Antibody Fv variants against an actinomycete DUF779 domain-containing protein

Target, a DUF779 domain-containing protein: MTRSLPADVLDVLDTVLRRDNPVHRALRRQVPHLKICNRCACGCGTAFFELDTTAVERVASAGSRTVVAADAQLYTDEGECVGEVLVFTHDGYLSWLEVCSLSDEVEVTLSAARRWLQSNMDADN

Starting Fv: VH: EVQLVESGGGLVQPGGSLRLSCAASGFTVSDGFYNWVRQAPGKGLEWVGQIEQPFIGQTTHYAESVKGRFTISRDDSKNSLYLQMNSLKTEDTAVYYCARRVVGSRPTLYWGQGTTVTVSS VL: DIVMTQTPLSLSVTPGQPASISCKSSQSYEYGSGSTALNWVLQKPGQSPQRLIYEASKRASGVPDRFSGSGSGTDFTLKISRVEAEDVGVYYCMQSLSLFTFGQGTKLEIK

Computed backbone of the complex, before any changes:
Amino acid sequence: MTRSLPADVLDVLDTVLRRDNPVHRALRRQVPHLKICNRCACGCGTAFFELDTTAVERVASAGSRTVVAADAQLYTDEGECVGEVLVFTHDGYLSWLEVCSLSDEVEVTLSAARRWLQSNMDADN
Amino acid sequence: EVQLVESGGGLVQPGGSLRLSCAASGFTVSDGFYNWVRQAPGKGLEWVGQIEQPFIGQTTHYAESVKGRFTISRDDSKNSLYLQMNSLKTEDTAVYYCARRVVGSRPTLYWGQGTTVTVSS
Amino acid sequence: DIVMTQTPLSLSVTPGQPASISCKSSQSYEYGSGSTALNWVLQKPGQSPQRLIYEASKRASGVPDRFSGSGSGTDFTLKISRVEAEDVGVYYCMQSLSLFTFGQGTKLEIK
Repeated sequence: MTRSLPADVLDVLDTVLRRDNPVHRALRRQVPHLKICNRCACGCGTAFFELDTTAVERVASAGSRTVVAADAQLYTDEGECVGEVLVFTHDGYLSWLEVCSLSDEVEVTLSAARRWLQSNMDADN
Repeated sequence: EVQLVESGGGLVQPGGSLRLSCAASGFTVSDGFYNWVRQAPGKGLEWVGQIEQPFIGQTTHYAESVKGRFTISRDDSKNSLYLQMNSLKTEDTAVYYCARRVVGSRPTLYWGQGTTVTVSS
Repeated sequence: DIVMTQTPLSLSVTPGQPASISCKSSQSYEYGSGSTALNWVLQKPGQSPQRLIYEASKRASGVPDRFSGSGSGTDFTLKISRVEAEDVGVYYCMQSLSLFTFGQGTKLEIK
């Protein structure tokens, strides 16, 4: 089942994988080949990927295990840390993008994470 | 409200087999990473193995001490995990815990209450 | 092959005094940005393990503020500012990023 990546997934991946190092560069090359195979049932926006492993090279990692390859903490406009996003790889391939809440009071979703990450970038510039 | 309940422990002789179950409630078993952890009498906690989520291909990983003898599986229709233990040894005597990391929720770690396996000649 | 080493393995403390437990791992469990999947759990006598600290320094719900965690990379510390009788048990560091890996445990006793 083929789908374009939703903007919340694509924009968050682009932000979190932005480092200029061999691992992030290799993972960014995998992004155009991702398809979403599922979302978390809770409605948070966590997205699970599949990709054709013959279409891109695996990234060197700590063996064949699941690894967090990148993350970012989520700050509201008021500066409160309310959660994080995590990019997981499995066997050197992008596997899922997870959004985690650290707040009982603020709704933390991938859409909110997208906005907060973009706002933080704009403020830094 | 989130619970993991282990069952199936008991007394078994060396070379025997036993199947442990871990029943989940308050969440769906496919939403997380599941681990079996054990604790021998008077000893520390030891990781036994892990089953990954279905969307990652349900890969299993095992500690070297149990590889080839233990098998982890899940049954999503029963919201349950299993640990099949074959060729049991006296050093497998322990309390066995099911432990879970939840994807997409607060970064919390859930533990069951444990089930006791005794391997004795 | 990742090893987590706790020191001390046993600790005897007078009530009201501080305690400190060290955990070193043979490999870093930092996320790509430096966040960490390091936890501290307490196993009270006759009970299953209960979490105290997650992400190296964040207290779990219901954990008193006399417990604090710190550290990054490979070196982590759990501190109890004033030990109480109810703090007796075995303290484990563990990581839950990919696989669970445990320290050997530190038994805390009251003098």

Binder residues carry H: (heavy) or L: (light) and are numbered sequentially along each chain; unprefixed residues are the target's. The site combines hydrophobic strand residues (F48, V68, W96), acidic ones (D71, E98) and loops bearing R65 and L102. All structures and binding effects here are computed, not measured.

(1) The first variant makes H:Q53→H and H:F55→Y in CDR-H2, where both original residues lie against F48 and H:F55 also meets N38. Predicted binding goes up, and this becomes the parent sequence. Both new rings keep those contacts, while H:I56 gains F48 and H:F33 loses T66. Better aromatic packing around F48 may be responsible, though neither substitution is tested alone.

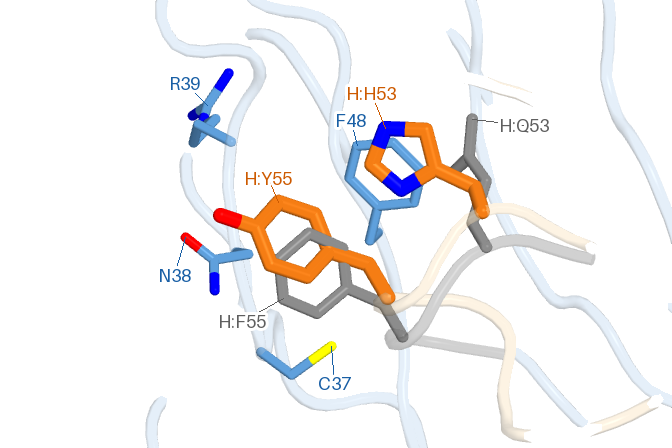
H:Q53→H and H:F55→Y near N38 and F48, with old side chains gray, new ones orange and target residues blue. Each close-up shows one of several predicted models, with close polar atoms joined by dashes; the discussion ignores those that don't recur across predictions.

(2) H:F33→L and L:Y31→T replace rings that contact W96 and H24, respectively. Modeled binding is far weaker. No reliable pose emerges, so contacts cannot explain the result, although smaller side chains plausibly leave gaps.

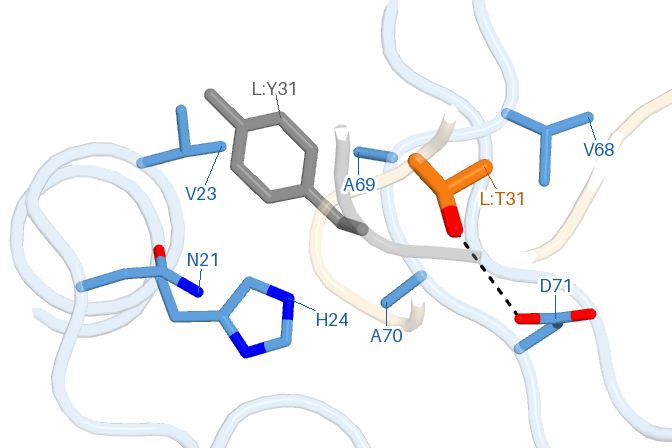
L:Y31→T near V23, H24 and A69.

(3) H:V103→I, H:G104→N, L:Y31→H and L:G32→Y alter CDR-H3 and CDR-L1. In the parent sequence, H:V103 contacts F48 and E98, the H:G104 backbone hydrogen-bonds to E98, L:Y31 meets H24, and L:G32 grazes D71. Predicted affinity is much lower. The pose shifts: the heavy positions keep their contacts and H:N104 adds C40, C42 and C44, while L:H31 only brushes N21 and L:Y32 meets V23 and A69. Side chains at the two glycines may distort closely fitted loops.

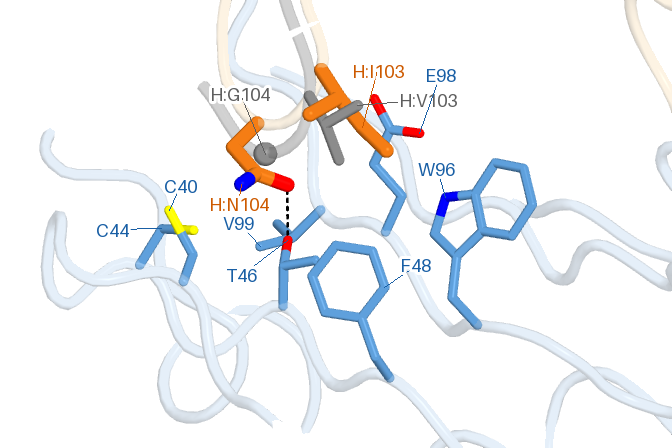
H:V103→I and H:G104→N near C40, C44, F48 and E98.

(4) H:V103→K and L:S33→H replace the valine on F48 and E98 and a serine at the edge of D71. When modeled, the complex is destabilized. The lysine contacts E98 and C100 but leaves F48, and the histidine rests on D71. Placing a positive charge near E98 apparently does not make up for lost hydrophobic packing, though the histidine may share the blame.

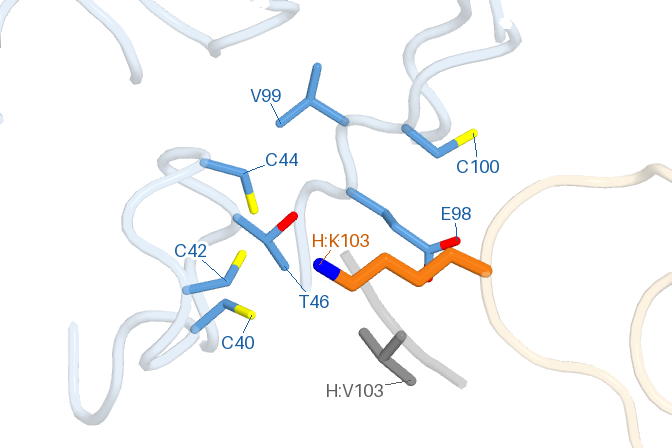
H:V103→K near E98 and C100.

(5) H:P107→W and L:L97→V change residues lying against C100 and V68, respectively. The resulting binder is expected to grip about as firmly as the parent sequence, which is retained. In a shifted pose, the tryptophan only skims E84, and the valine T66 and V68. New contacts from H:V103 to C40 and L:E55 to Q73 may offset the looser packing.

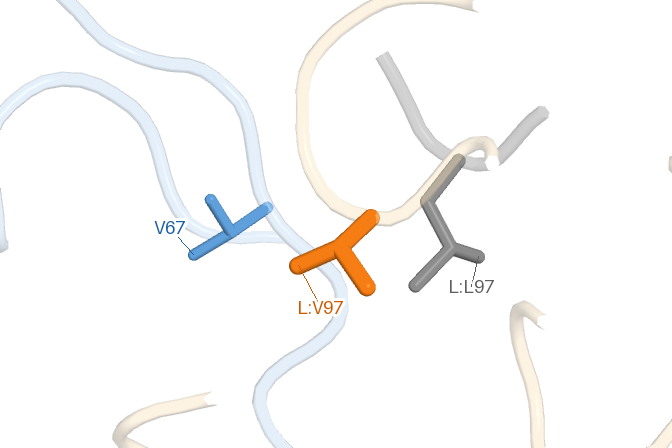
L:L97→V near V67, with the old binder laid onto the new pose.

(6) H:S105→L replaces a serine lightly touching C42 and V99–S101, and L:Y29→F a tyrosine resting on V67. Computed binding goes down. The leucine contacts C42, but the phenylalanine has no stable partner and H:V103 loses F48. Either added bulk in CDR-H3 or the missing hydroxyl could unsettle the fit.

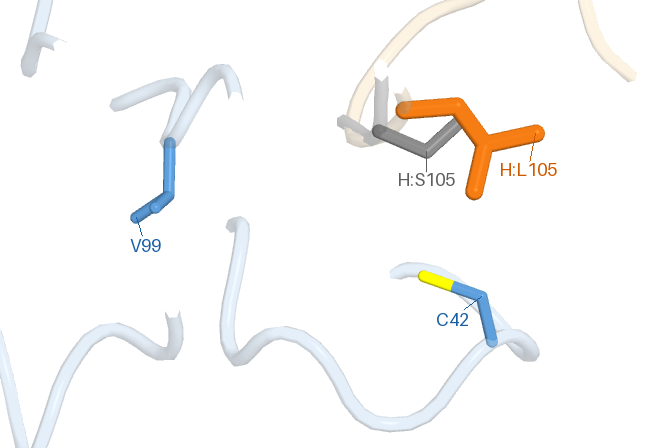
H:S105→L near C42 and V99.

(7) H:P54→E changes a proline without lasting target contact, and H:I56→L an isoleucine touching F48, H90 and W96. Predicted binding is about the same, and the parent sequence stands. The glutamate finds no partner, the leucine keeps F48 and W96, and both it and H:E52 lose H90. This suggests that contact with H90 contributes little.

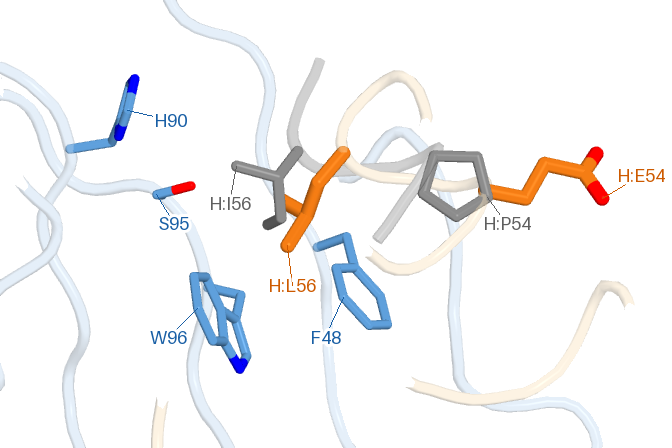
H:P54→E and H:I56→L with F48, H90 and W96.

(8) H:G104→E, H:S105→R, L:G32→I and L:S33→I enlarge four small residues. The first bonds to E98 through its backbone, the second brushes C42 and V99–S101, and the light-chain pair grazes D71. Computed affinity is far below that of the parent sequence. The binder cannot be placed with confidence, so crowding and repulsion between H:E104 and E98 remain conjectures.

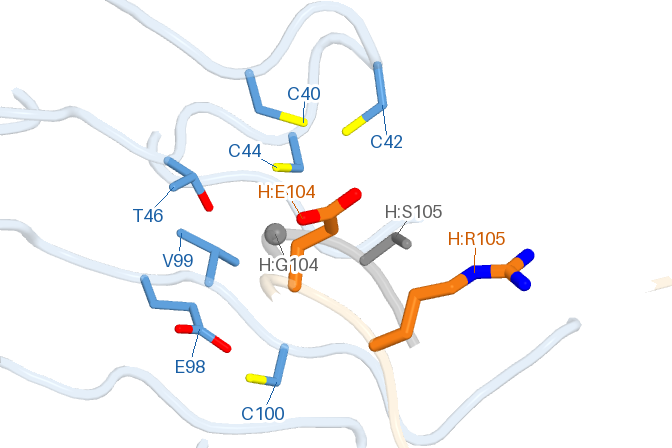
H:G104→E and H:S105→R near C42, E98 and C100.

(9) L:Q27→Y replaces a CDR-L1 glutamine that scarcely reaches R65. The modeled complex is essentially unaffected in stability, and the substitution is not kept. The tyrosine hydrogen-bonds to the V68 backbone, perhaps gaining no more than it costs to displace water.

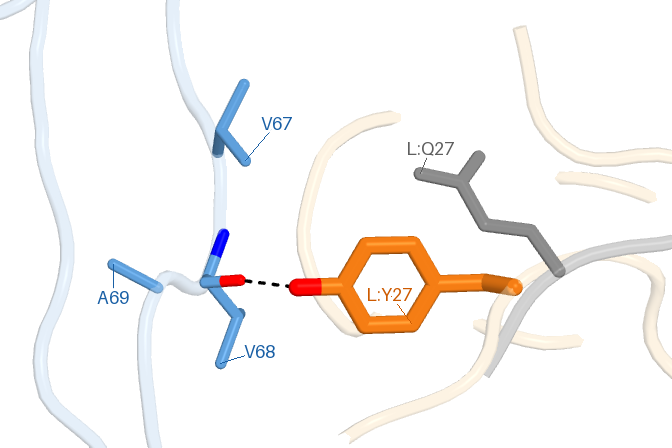
L:Q27→Y near V67, V68 and A69, with the old binder laid onto the new pose.

(10) H:V103→L and L:T36→H replace the valine on F48 and E98 and a threonine against E84. They yield a binder predicted to grip less firmly. The leucine keeps both partners, and the histidine bonds to D71 and touches L86, but H:G104 loses its backbone bond to E98. That loss may outweigh the gains.

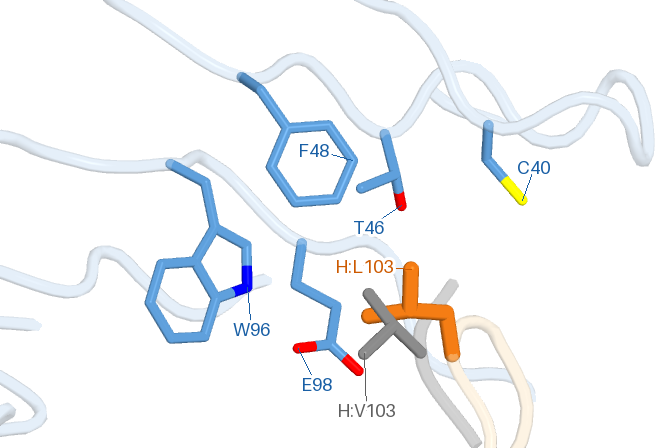
H:V103→L near F48, W96 and E98.

(11) L:G34→S, L:S35→Y and L:A37→Y change CDR-L1 residues with no persistent contact, while L:S98→D replaces a CDR-L3 serine bonded to the T66 backbone. Predicted binding goes up, and all four enter the parent sequence. In a shifted pose, L:Y35 covers V68, D71 and L86, and L:Y37 rests on V68 and bonds to its backbone; L:S34 still has no steady partner. L:D98 and H:E52 form salt bridges with R65, which also bonds to H:H61. Burying V68 and pairing the arginine's charge probably both help, but their shares are unknown.

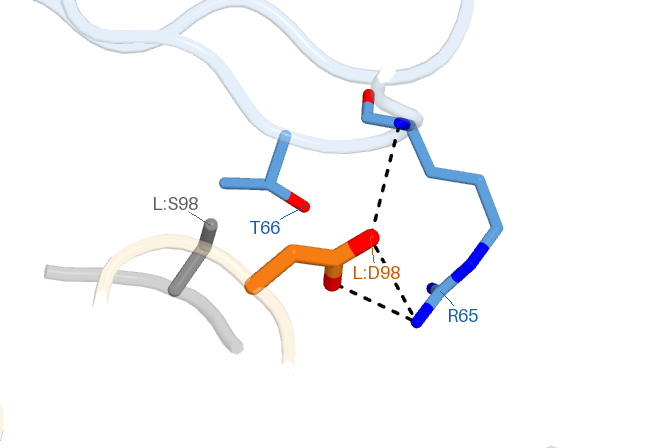
L:S98→D near R65 and T66.

(12) H:I56→W enlarges the residue lying across F48, H90 and W96. Modeled binding is weaker. The tryptophan contacts H90, S95 and W96 but not F48, and H:R106 and L:Y31 lose hydrogen bonds to the target backbone. Since leucine is tolerated here in variant 7, the indole is probably too large.

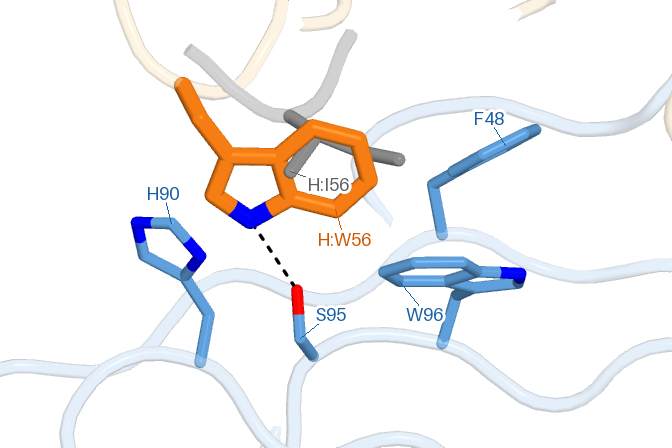
H:I56→W near F48, H90, S95 and W96.

(13) L:S34→A removes the hydroxyl from a serine with no stable target contact. Predicted affinity is lower than that of the parent sequence. The alanine likewise has no partner, but the pose moves, adding hydrogen bonds to N38, E84 and E98 while losing contacts with R65, L102 and V23. The contacts offer no clear explanation; an effect on loop shape is possible.

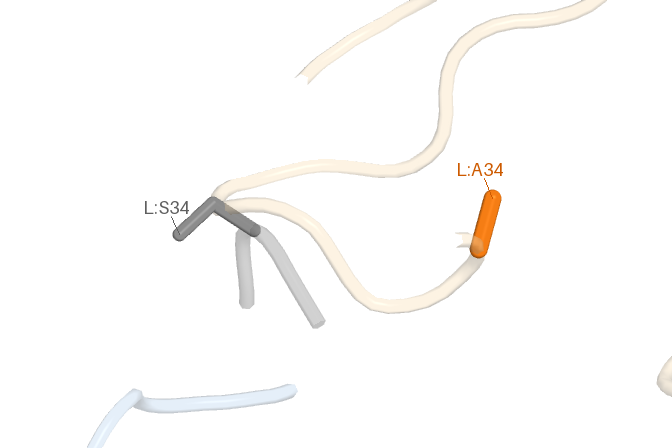
L:S34→A, with the old binder laid onto the new pose and no target residue close enough to draw.

(14) L:L97→Y replaces the CDR-L3 leucine, now against T66 and V67. The modeled complex is stabilized, and the substitution joins the parent sequence. The tyrosine bonds to the A62 backbone, lies against S64 and bonds to it through its own backbone. Elsewhere, H:S105 gains C42, H:R106 gains V106 and L:K58 gains L102, while L:D98 leaves T66. A long side chain with a polar tip seems suited to this loop of small residues and accessible backbone.

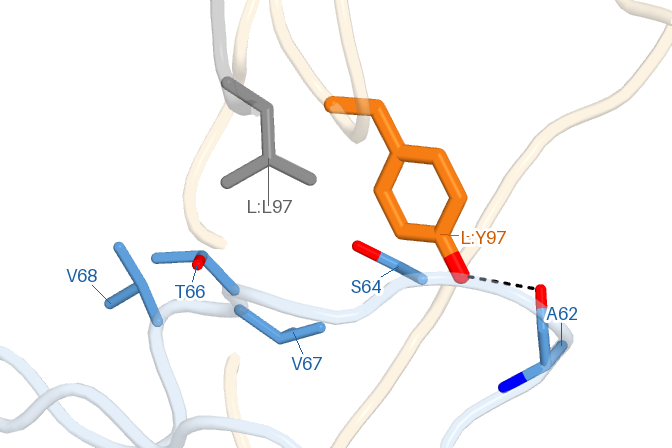
L:L97→Y near A62, S64, T66 and V67.

(15) H:Y55→W, L:Y35→M, L:K58→L and L:Y97→E replace residues contacting, respectively, N38 and F48; V68, D71 and L86; Q73 and L102; and A62 and S64. This binder is expected to grip much less firmly. The tryptophan keeps its partners, but the methionine gives up V68 and L86, the leucine only grazes Q73, and the glutamate loses the bonds to A62 and S64. Together, the light-chain losses likely explain the drop.

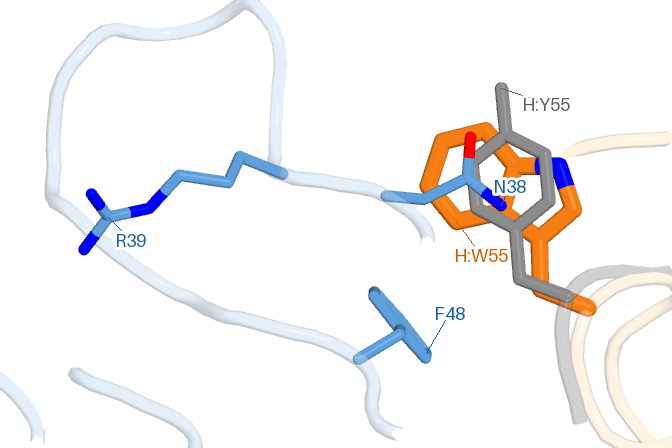
H:Y55→W near N38, R39 and F48.

The best design is variant 14, which carries H:Q53→H, H:F55→Y, L:G34→S, L:S35→Y, L:A37→Y, L:L97→Y and L:S98→D. It is predicted to bind far better than the starting Fv, with a confidently modeled interface.

Final sequence: VH: EVQLVESGGGLVQPGGSLRLSCAASGFTVSDGFYNWVRQAPGKGLEWVGQIEHPYIGQTTHYAESVKGRFTISRDDSKNSLYLQMNSLKTEDTAVYYCARRVVGSRPTLYWGQGTTVTVSS VL: DIVMTQTPLSLSVTPGQPASISCKSSQSYEYGSSYTYLNWVLQKPGQSPQRLIYEASKRASGVPDRFSGSGSGTDFTLKISRVEAEDVGVYYCMQSYDLFTFGQGTKLEIK

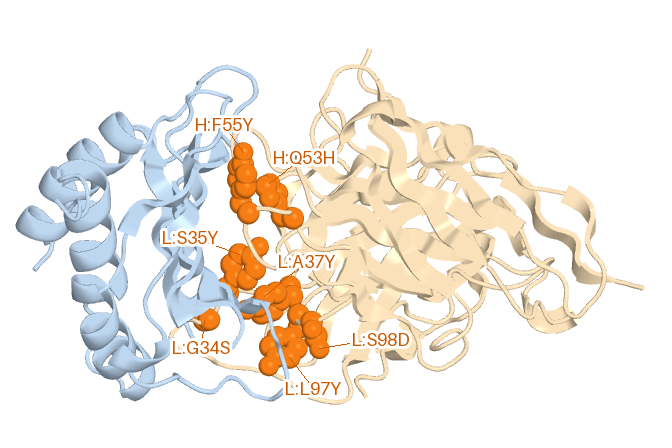
The final complex, with the target pale blue, the binder pale orange and side chains that differ from the start as orange spheres.

The predictions favor a heavy chain that covers F48 and W96 with rings at H:33, H:53 and H:55 and a medium aliphatic residue at H:56. CDR-H3 fares best with compact valine, glycine and serine at H:103–105, whose backbone bonds to E98, V99 and S101, followed by H:R106 pairing with E107. In the light chain, they favor tyrosines at L:29, L:31, L:35 and L:37 along the V67–D71 strand, serine at L:34, tyrosine at L:97 for the A62–S64 loop, and an acid at L:98 to join H:E52 at R65.

They disfavor tryptophan at H:56 and alanine at L:34, each tested alone. On the less direct evidence of combined substitutions, they also argue against enlarging H:103–105 or L:32–33 and against replacing the light chain's interface tyrosines.